The target is a DUF4240 domain-containing protein from an unclassified Kitasatospora.

Target sequence: MTDVLAELPLERILDYDERFHAVHESVYRWDVWAASYLIGGWFSDDGFIDFRAGLISLGREWFERVAAAPDSLADHPLVDSSGSVDDLEEALLQEDANYAALGAYARVTGVKDSYYDAQEARAASRPKREDIEPDMGEKWDFEDDGEMRRRLPRLAALCLEKDDDDEEGDED

Starting nanobody binder, numbered sequentially along the chain: EVQLVESGGGLVQTGDSLRLSCAASGSTVRYYPLAWFRQAPGKQRELVARVTDDGIAEYADFAKVRFTISRDTAKQTVYLQMSSLRPEDTAVYYCAVLRRRDSYWGQGTQVTVSS

Predicted structure:
Amino acid sequence: MTDVLAELPLERILDYDERFHAVHESVYRWDVWAASYLIGGWFSDDGFIDFRAGLISLGREWFERVAAAPDSLADHPLVDSSGSVDDLEEALLQEDANYAALGAYARVTGVKDSYYDAQEARAASRPKREDIEPDMGEKWDFEDDGEMRRRLPRLAALCLEKDDDDEEGDED
Amino acid sequence: EVQLVESGGGLVQTGDSLRLSCAASGSTVRYYPLAWFRQAPGKQRELVARVTDDGIAEYADFAKVRFTISRDTAKQTVYLQMSSLRPEDTAVYYCAVLRRRDSYWGQGTQVTVSS
């Protein structure tokens, strides 16, 4: 993405960045975080930042489906025929996507930190508030497998062990 | 694809020190706790130590004084420094990436502590 953005005028790089951050913030929700927890496990705040960048990287159709219903990730083509989410997990943890506009802007200007000044100047010229509080929705205990099965049943079926005698995770 | 390669095992004497290393590959590894487990003949595999992605370590009681876990995130490597080794530390030591769904395991490295 950085290479593509670096071909654009500086203003277009900032247009992309503004859209990316708005879309990234729109999925800052407990139900989305619960999906990342099922797929990837013990994610930190930084892990969730990268997960949300990964959702954007799946493309508009899949992003909108997941934003509406995070459990829909269970239908993604990267879930293999055995129900493994390993390829989906890898595709979703996209740290570099968070920095694409920063990298492109610095490349075009030749000044490493020029992005932050430009971003701040653009934010000051907009009517939109910088301190928008996200509505994260209802929080629940992600360690509670029963709650996870109730709230995200399809992802839980792929990611959690069954409740019967396979608790040790023995496989062939 | 995650792969784990342990090294540093061997035969040592009681009281010696030994440092185990585990090189992990895979783009997702840095998001997970890394751990060392051990398994002596005829015994169940047991946790020795684990360390989170942000460096918080936890130890089994037997390891708390004598062993130190650390990780180098840039190299994707986890270490186990073992001091004051005893014959009861004789085991195959396994590196692991701990995930909620399942874990990845190395092939193990043998540590043998002679009297």

All structures and binding effects here come from computation, and none is an experimental measurement.

## Trial 1

Note: p.Tyr32His + p.Arg99Leu is expected to weaken the complex. In the starting design, binder Tyr32 (CDR1) packs against target Phe43 and hydrogen-bonds to Glu89 and the Gly40 backbone. Binder Arg99 (CDR3) forms salt bridges with target Asp86 and Glu89. Histidine has less reach and leucine no charge, so either could be responsible. The variant has no reliable pose.

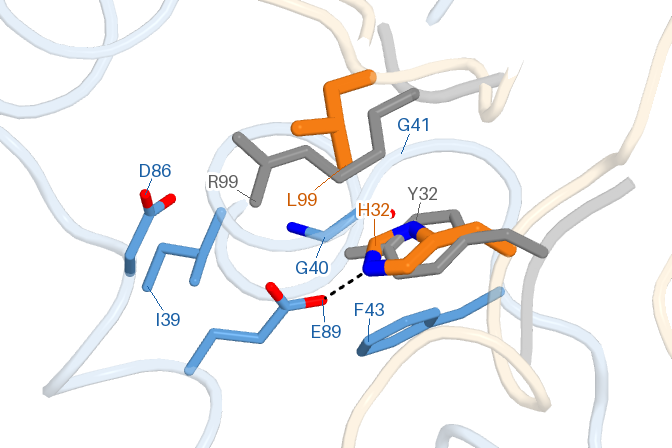
p.Tyr32His + p.Arg99Leu near target Gly40, Asp86 and Glu89, with old side chains gray, new ones orange and target residues blue. Each close-up shows one of several predicted models, with close polar atoms joined by dashes; the text follows the consensus of the predictions, so the two can differ.

## Trial 2

What p.Ser27Tyr + p.Tyr31Trp + p.Arg99Lys does, basically, is sharply reduce predicted binding. In CDR1, the incumbent's Ser27 hydrogen-bonds to target Glu90, while its Tyr31 lies against target Phe43, Gly47 and Leu93 and hydrogen-bonds to Asp50. Larger rings may not fit, and lysine keeps arginine's charge but not its geometry. The placement is too uncertain to show which matters.

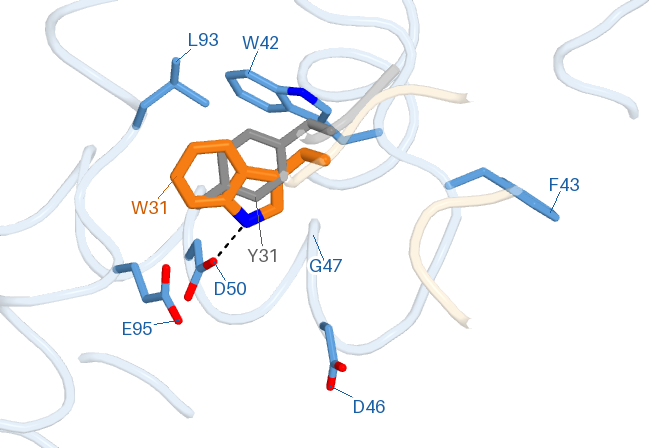
p.Tyr31Trp beside target Phe43, Asp50 and Leu93.

## Trial 3

For predicted binding, p.Arg100Tyr is highly detrimental. Binder Arg100 (CDR3) rests against target Tyr37 and Leu160, hydrogen-bonds to the Phe142 backbone and pairs with Glu143 and Asp145. No dependable pose emerges for tyrosine, which lacks the charge and may be too broad for the site.

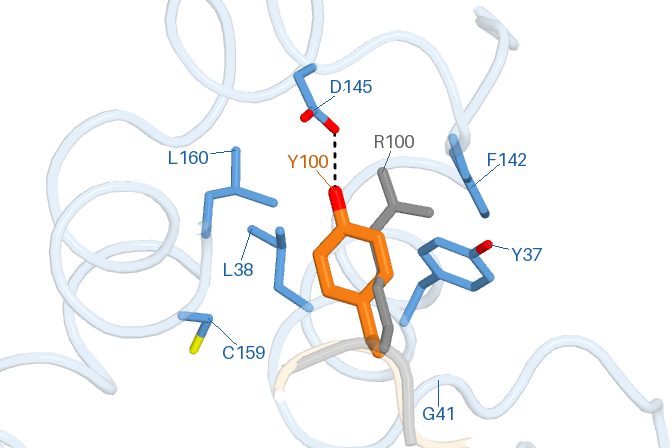
p.Arg100Tyr near target Tyr37, Phe142 and Asp145.

## Trial 4

It seems that p.Thr28Ala + p.Arg100Glu is very unfavorable to modelled binding. Alanine trims binder Thr28 (CDR1), which touches target Glu89, Glu90 and Leu93. Glutamate brings negative charge where Arg100 meets two target acids. Repulsion is plausible, but the pose is uncertain and the edits are not separated.

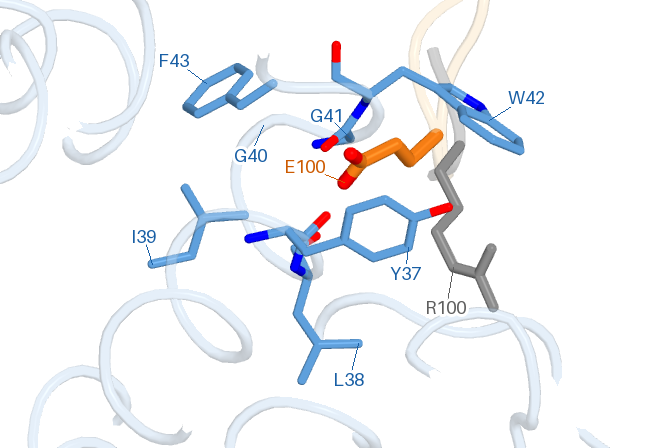
p.Arg100Glu, overlaid on the incumbent's pose, near target Tyr37 and Leu38.

## Trial 5

Note: p.Tyr32Glu is expected to weaken the complex greatly. The binder gives up a ring that packs against target Gly40, Phe43 and Glu89. The model cannot settle on a pose, perhaps because that packing goes and an acid now faces Glu89.

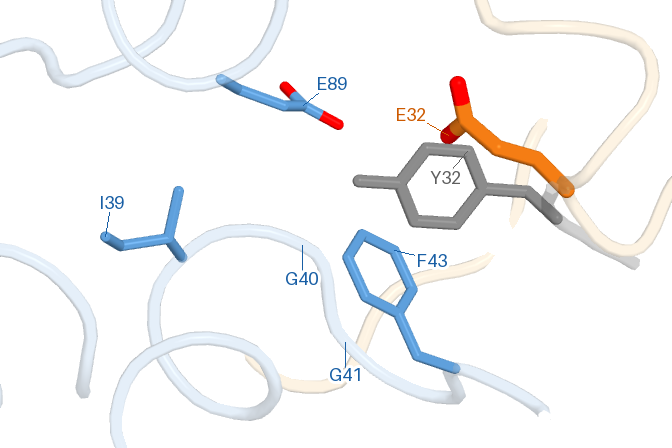
p.Tyr32Glu, overlaid on the incumbent's pose, near target Gly40, Phe43 and Glu89.

## Trial 6

What p.Arg101Tyr does is cut predicted binding drastically. Binder Arg101 (CDR3) lies along target Ile39, Val85 and Cys159, hydrogen-bonds to the Ile39 backbone and forms salt bridges with Asp86 and Glu89. The variant cannot be placed reliably, which suggests that a neutral ring cannot replace a long chain with a charged tip.

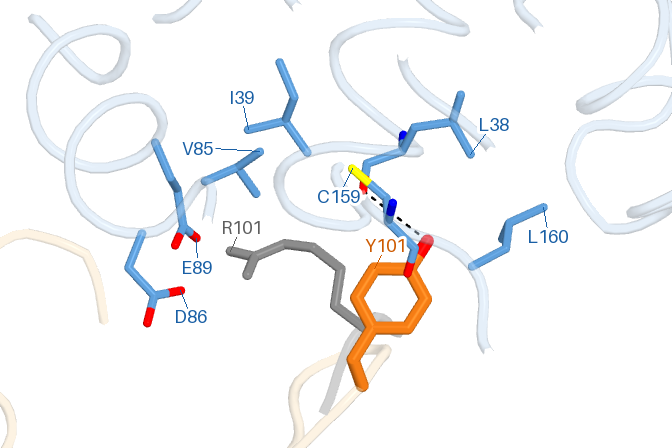
p.Arg101Tyr among target Ile39, Val85, Asp86 and Glu89.

## Trial 7

For predicted binding, p.Thr28Leu + p.Leu98Trp + p.Arg100Val is beneficial, and this variant becomes the incumbent. Binder Leu28 keeps threonine's partners, including the nonpolar target Leu93. Trp98 (CDR3) grazes target Tyr37 and Trp42, where leucine had no steady contact. Val100 packs against target Tyr37 but forfeits arginine's polar bonds.

Elsewhere, binder Arg50 (CDR2) picks up target Glu143, and binder Tyr32 loses its hydrogen bond to target Gly40. Better nonpolar packing may outweigh the losses, though no single edit can be credited.

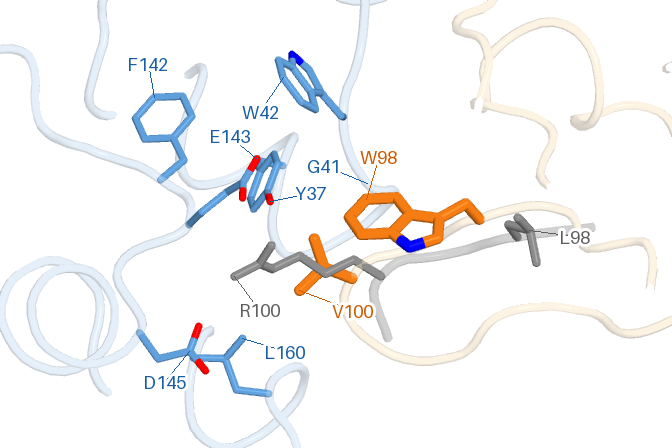
p.Leu98Trp + p.Arg100Val near target Tyr37, Trp42 and Glu143.

## Trial 8

It seems that p.Arg50Val, placed in the incumbent, is favorable to modelled binding, and it is carried forward. The salt bridge to target Glu143 disappears, and valine makes no steady contact. Binder Arg99 also loses target Asp86, which now lies close to the like-charged binder Asp102. These contacts do not explain the gain.

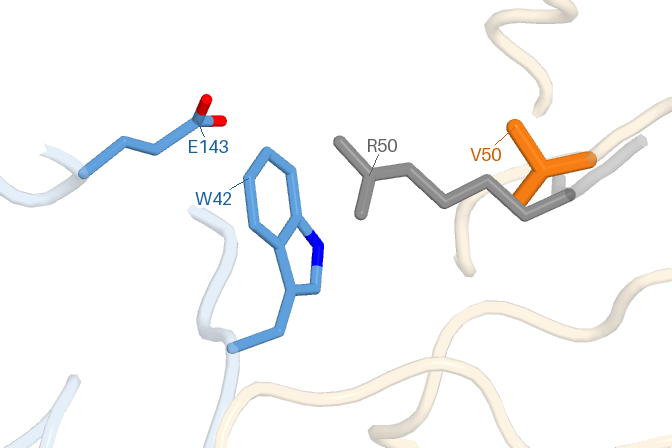
p.Arg50Val near target Trp42 and Glu143.

## Trial 9

Note: p.Tyr32Ser + p.Pro33Ala + p.Asp102Tyr is expected to weaken the complex severely. In the incumbent, Tyr32 bonds to target Glu89, Pro33 (CDR1) touches target Trp42, and Asp102 (CDR3) sits near target Asp86. Removing that like charge might help, but serine probably falls short of Glu89. Without a trustworthy pose, the cause stays open.

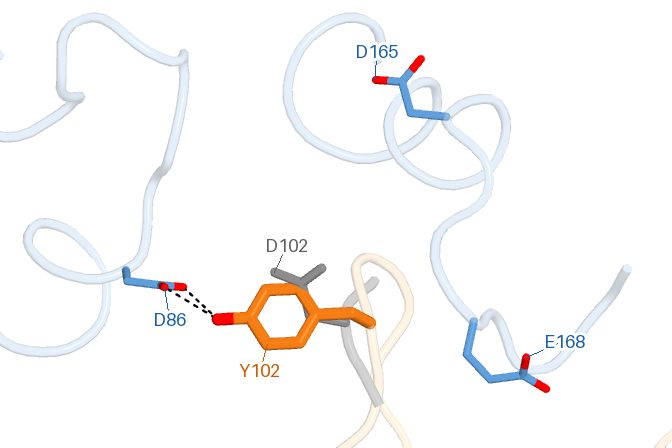
p.Asp102Tyr with target Asp86, Asp165 and Glu168.

## Trial 10

What p.Asp53Tyr does, basically, is greatly reduce predicted binding. Binder Asp53 (CDR2) hydrogen-bonds to Ser44 in a target loop. A bulky ring may be unable to make that short-range bond, although the variant's pose is too doubtful to confirm this.

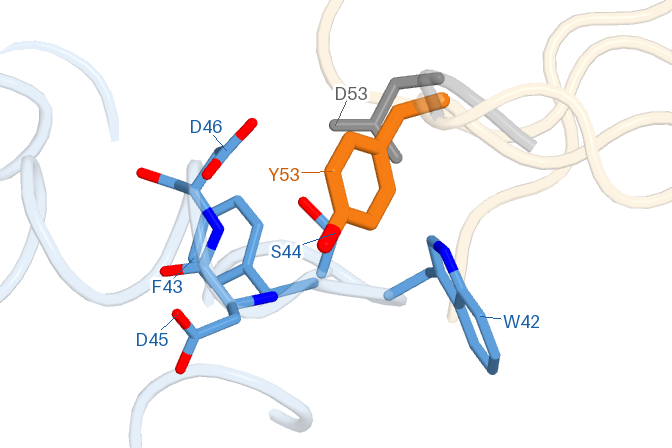
p.Asp53Tyr, overlaid on the incumbent's pose, near target Ser44 and Asp46.

## Trial 11

For predicted binding, p.Leu28Asn + p.Tyr32Asn is strongly detrimental. Binder Leu28 packs against target Glu89, Glu90 and Leu93, whereas Asn28 only brushes Leu93. Asn32 bonds to the target's Gly40 backbone but gives up Glu89. Contact with target Trp42 passes from binder Pro33 to Tyr31. The small amides probably leave this surface poorly covered.

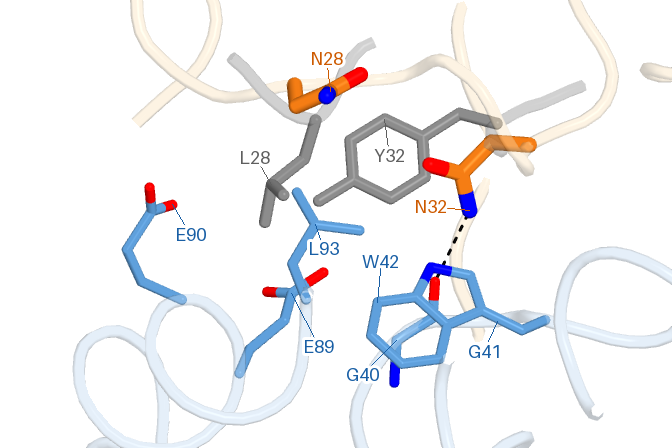
p.Leu28Asn + p.Tyr32Asn near target Gly40, Glu89 and Leu93.

## Trial 12

It seems that p.Arg30Phe + p.Tyr31Asn + p.Val100Ile is highly unfavorable to modelled binding. The edits remove the charge that binder Arg30 (CDR1) offers target Glu95, strip the ring from Tyr31, and enlarge Val100 against target Tyr37 and Leu160. The CDR1 changes are chemically harsher, but no credible pose is available to test that explanation.

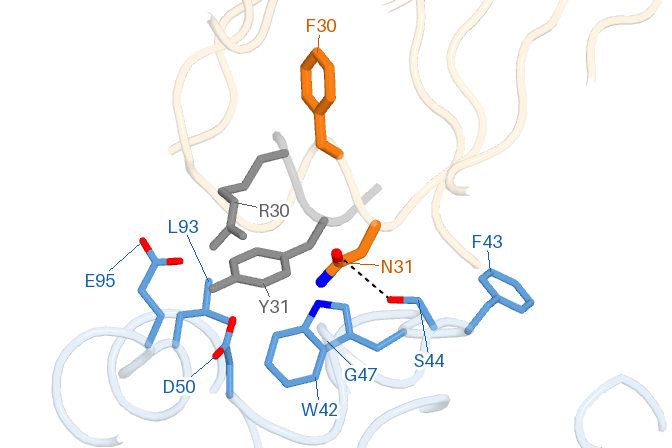
p.Arg30Phe + p.Tyr31Asn near target Phe43, Asp50 and Glu95.

## Trial 13

Note: p.Val100Thr is expected to weaken the complex. Binder Thr100 trades valine's packing against target Tyr37 and Leu160 for a hydrogen bond to the Tyr37 backbone. Binder Trp98 gains contact with target Tyr37 and Gly41, Arg99 regains target Asp86, and Asp102 no longer crowds that acid. Since valine and threonine are similar in size, the loss despite these gains suggests that nonpolar contact matters here.

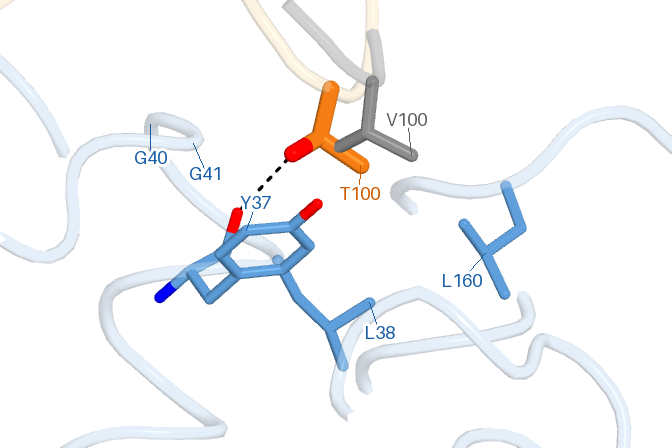
p.Val100Thr near target Tyr37 and Leu160.

## Trial 14

What p.Pro33Ala + p.Val100Arg does is boost predicted binding, and both edits enter the incumbent. The restored binder Arg100 packs against target Tyr37 and Leu160 as valine does, and recovers the Phe142 backbone bond and the salt bridges to Glu143 and Asp145. Binder Ala33 still touches target Trp42.

The pose shifts, bringing binder Val50, Ile56 and Glu58 onto that tryptophan too. Binder Leu28 leaves target Glu90, and binder Asp102 moves clear of target Asp86. Both the charge pairing and the tryptophan packing could contribute, and the edits' shares are unknown.

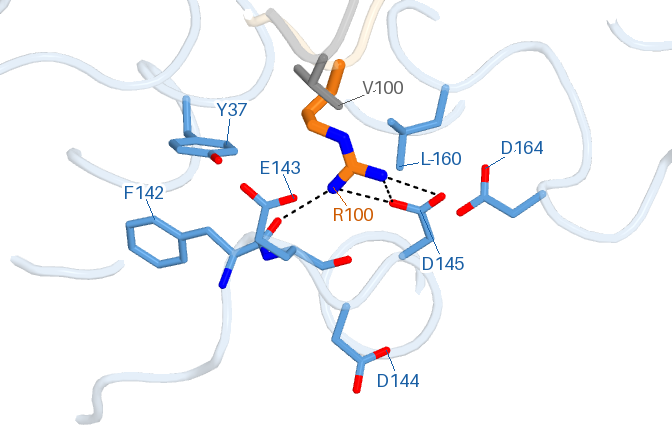
p.Val100Arg near target Tyr37, Glu143 and Asp145.

## Trial 15

For predicted binding, p.Tyr31His + p.Asp53Ser is very detrimental. Binder His31 retains target Leu93 and the hydrogen bond to target Asp50, but loses Phe43 and Gly47. Binder Ser53 hardly reaches target Ser44. Binder Ala33 also leaves target Trp42, and Trp98 loses a hydrogen bond to target Tyr37. The smaller side chains appear to loosen the fit, even though binder Arg99 regains target Asp86.

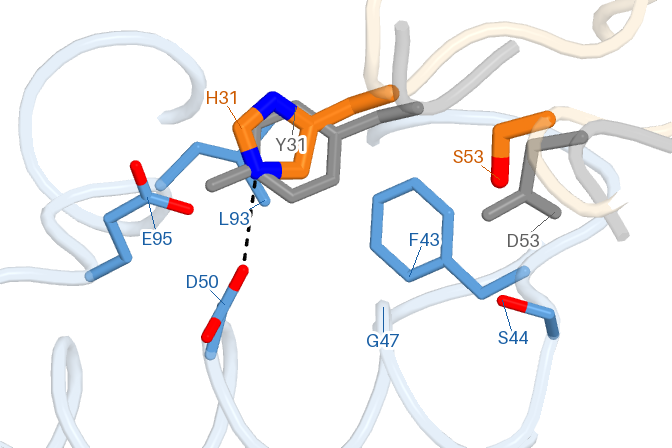
p.Tyr31His + p.Asp53Ser near target Phe43, Ser44 and Asp50.

## Trial 16

It seems that p.Arg100Glu, placed in the incumbent, is deeply unfavorable to modelled binding. The variant has no convincing pose. Here the charge reversal stands alone, supporting the inference that target Glu143 and Asp145 repel an acid at this position.

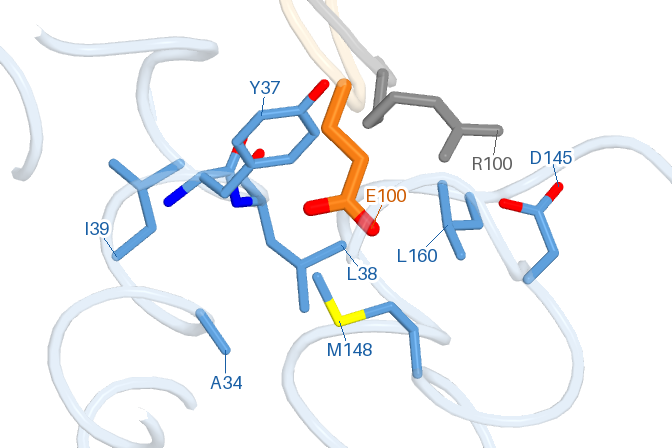
p.Arg100Glu, overlaid on the incumbent's pose, near target Tyr37, Asp145 and Leu160.

## Final design

The best design comes from trial 14 and differs from the start by p.Thr28Leu + p.Pro33Ala + p.Arg50Val + p.Leu98Trp. It is predicted to bind far better, with a confidently modelled interface.

Final sequence: EVQLVESGGGLVQTGDSLRLSCAASGSLVRYYALAWFRQAPGKQRELVAVVTDDGIAEYADFAKVRFTISRDTAKQTVYLQMSSLRPEDTAVYYCAVWRRRDSYWGQGTQVTVSS

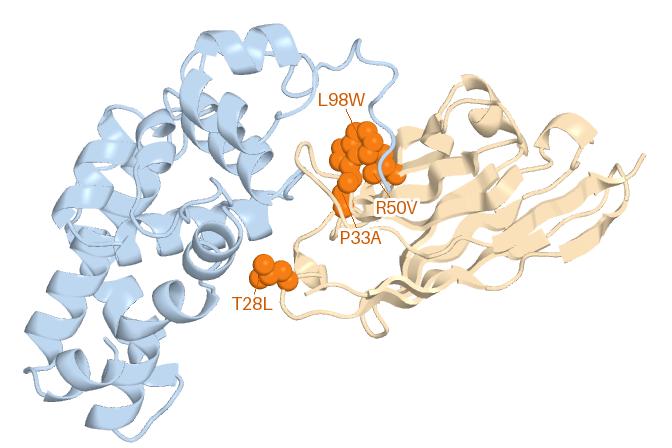
The final complex, with the target pale blue, the binder pale orange and side chains that differ from the start as orange spheres.

## What the target wants

The predictions favor a binder that meets the target's acids with positive charge while covering its nonpolar surfaces. In CDR3, that means Arg101 for target Asp86 and Glu89, and Arg100 for Glu143 and Asp145. Valine is workable at 100, apparently through packing alone. Binder Arg30 and Arg99 add salt bridges to target Glu95 and Glu89, though neither is edited in isolation.

In CDR1, the predictions favor Tyr31 against target Phe43 and Asp50, Tyr32 against Glu89, and Leu28 against Leu93. Target Trp42 is covered largely by nonpolar side chains, including binder Ala33, Val50, Ile56 and Trp98, while binder Asp53 bonds to target Ser44.

They disfavor glutamate at binder positions 32 and 100, tyrosine at 53, 100 and 101, and threonine at 100. Every variant that shrinks Tyr31 or Tyr32 also fares worse. A salt bridge is not always worth keeping, since valine is preferred to arginine at binder position 50.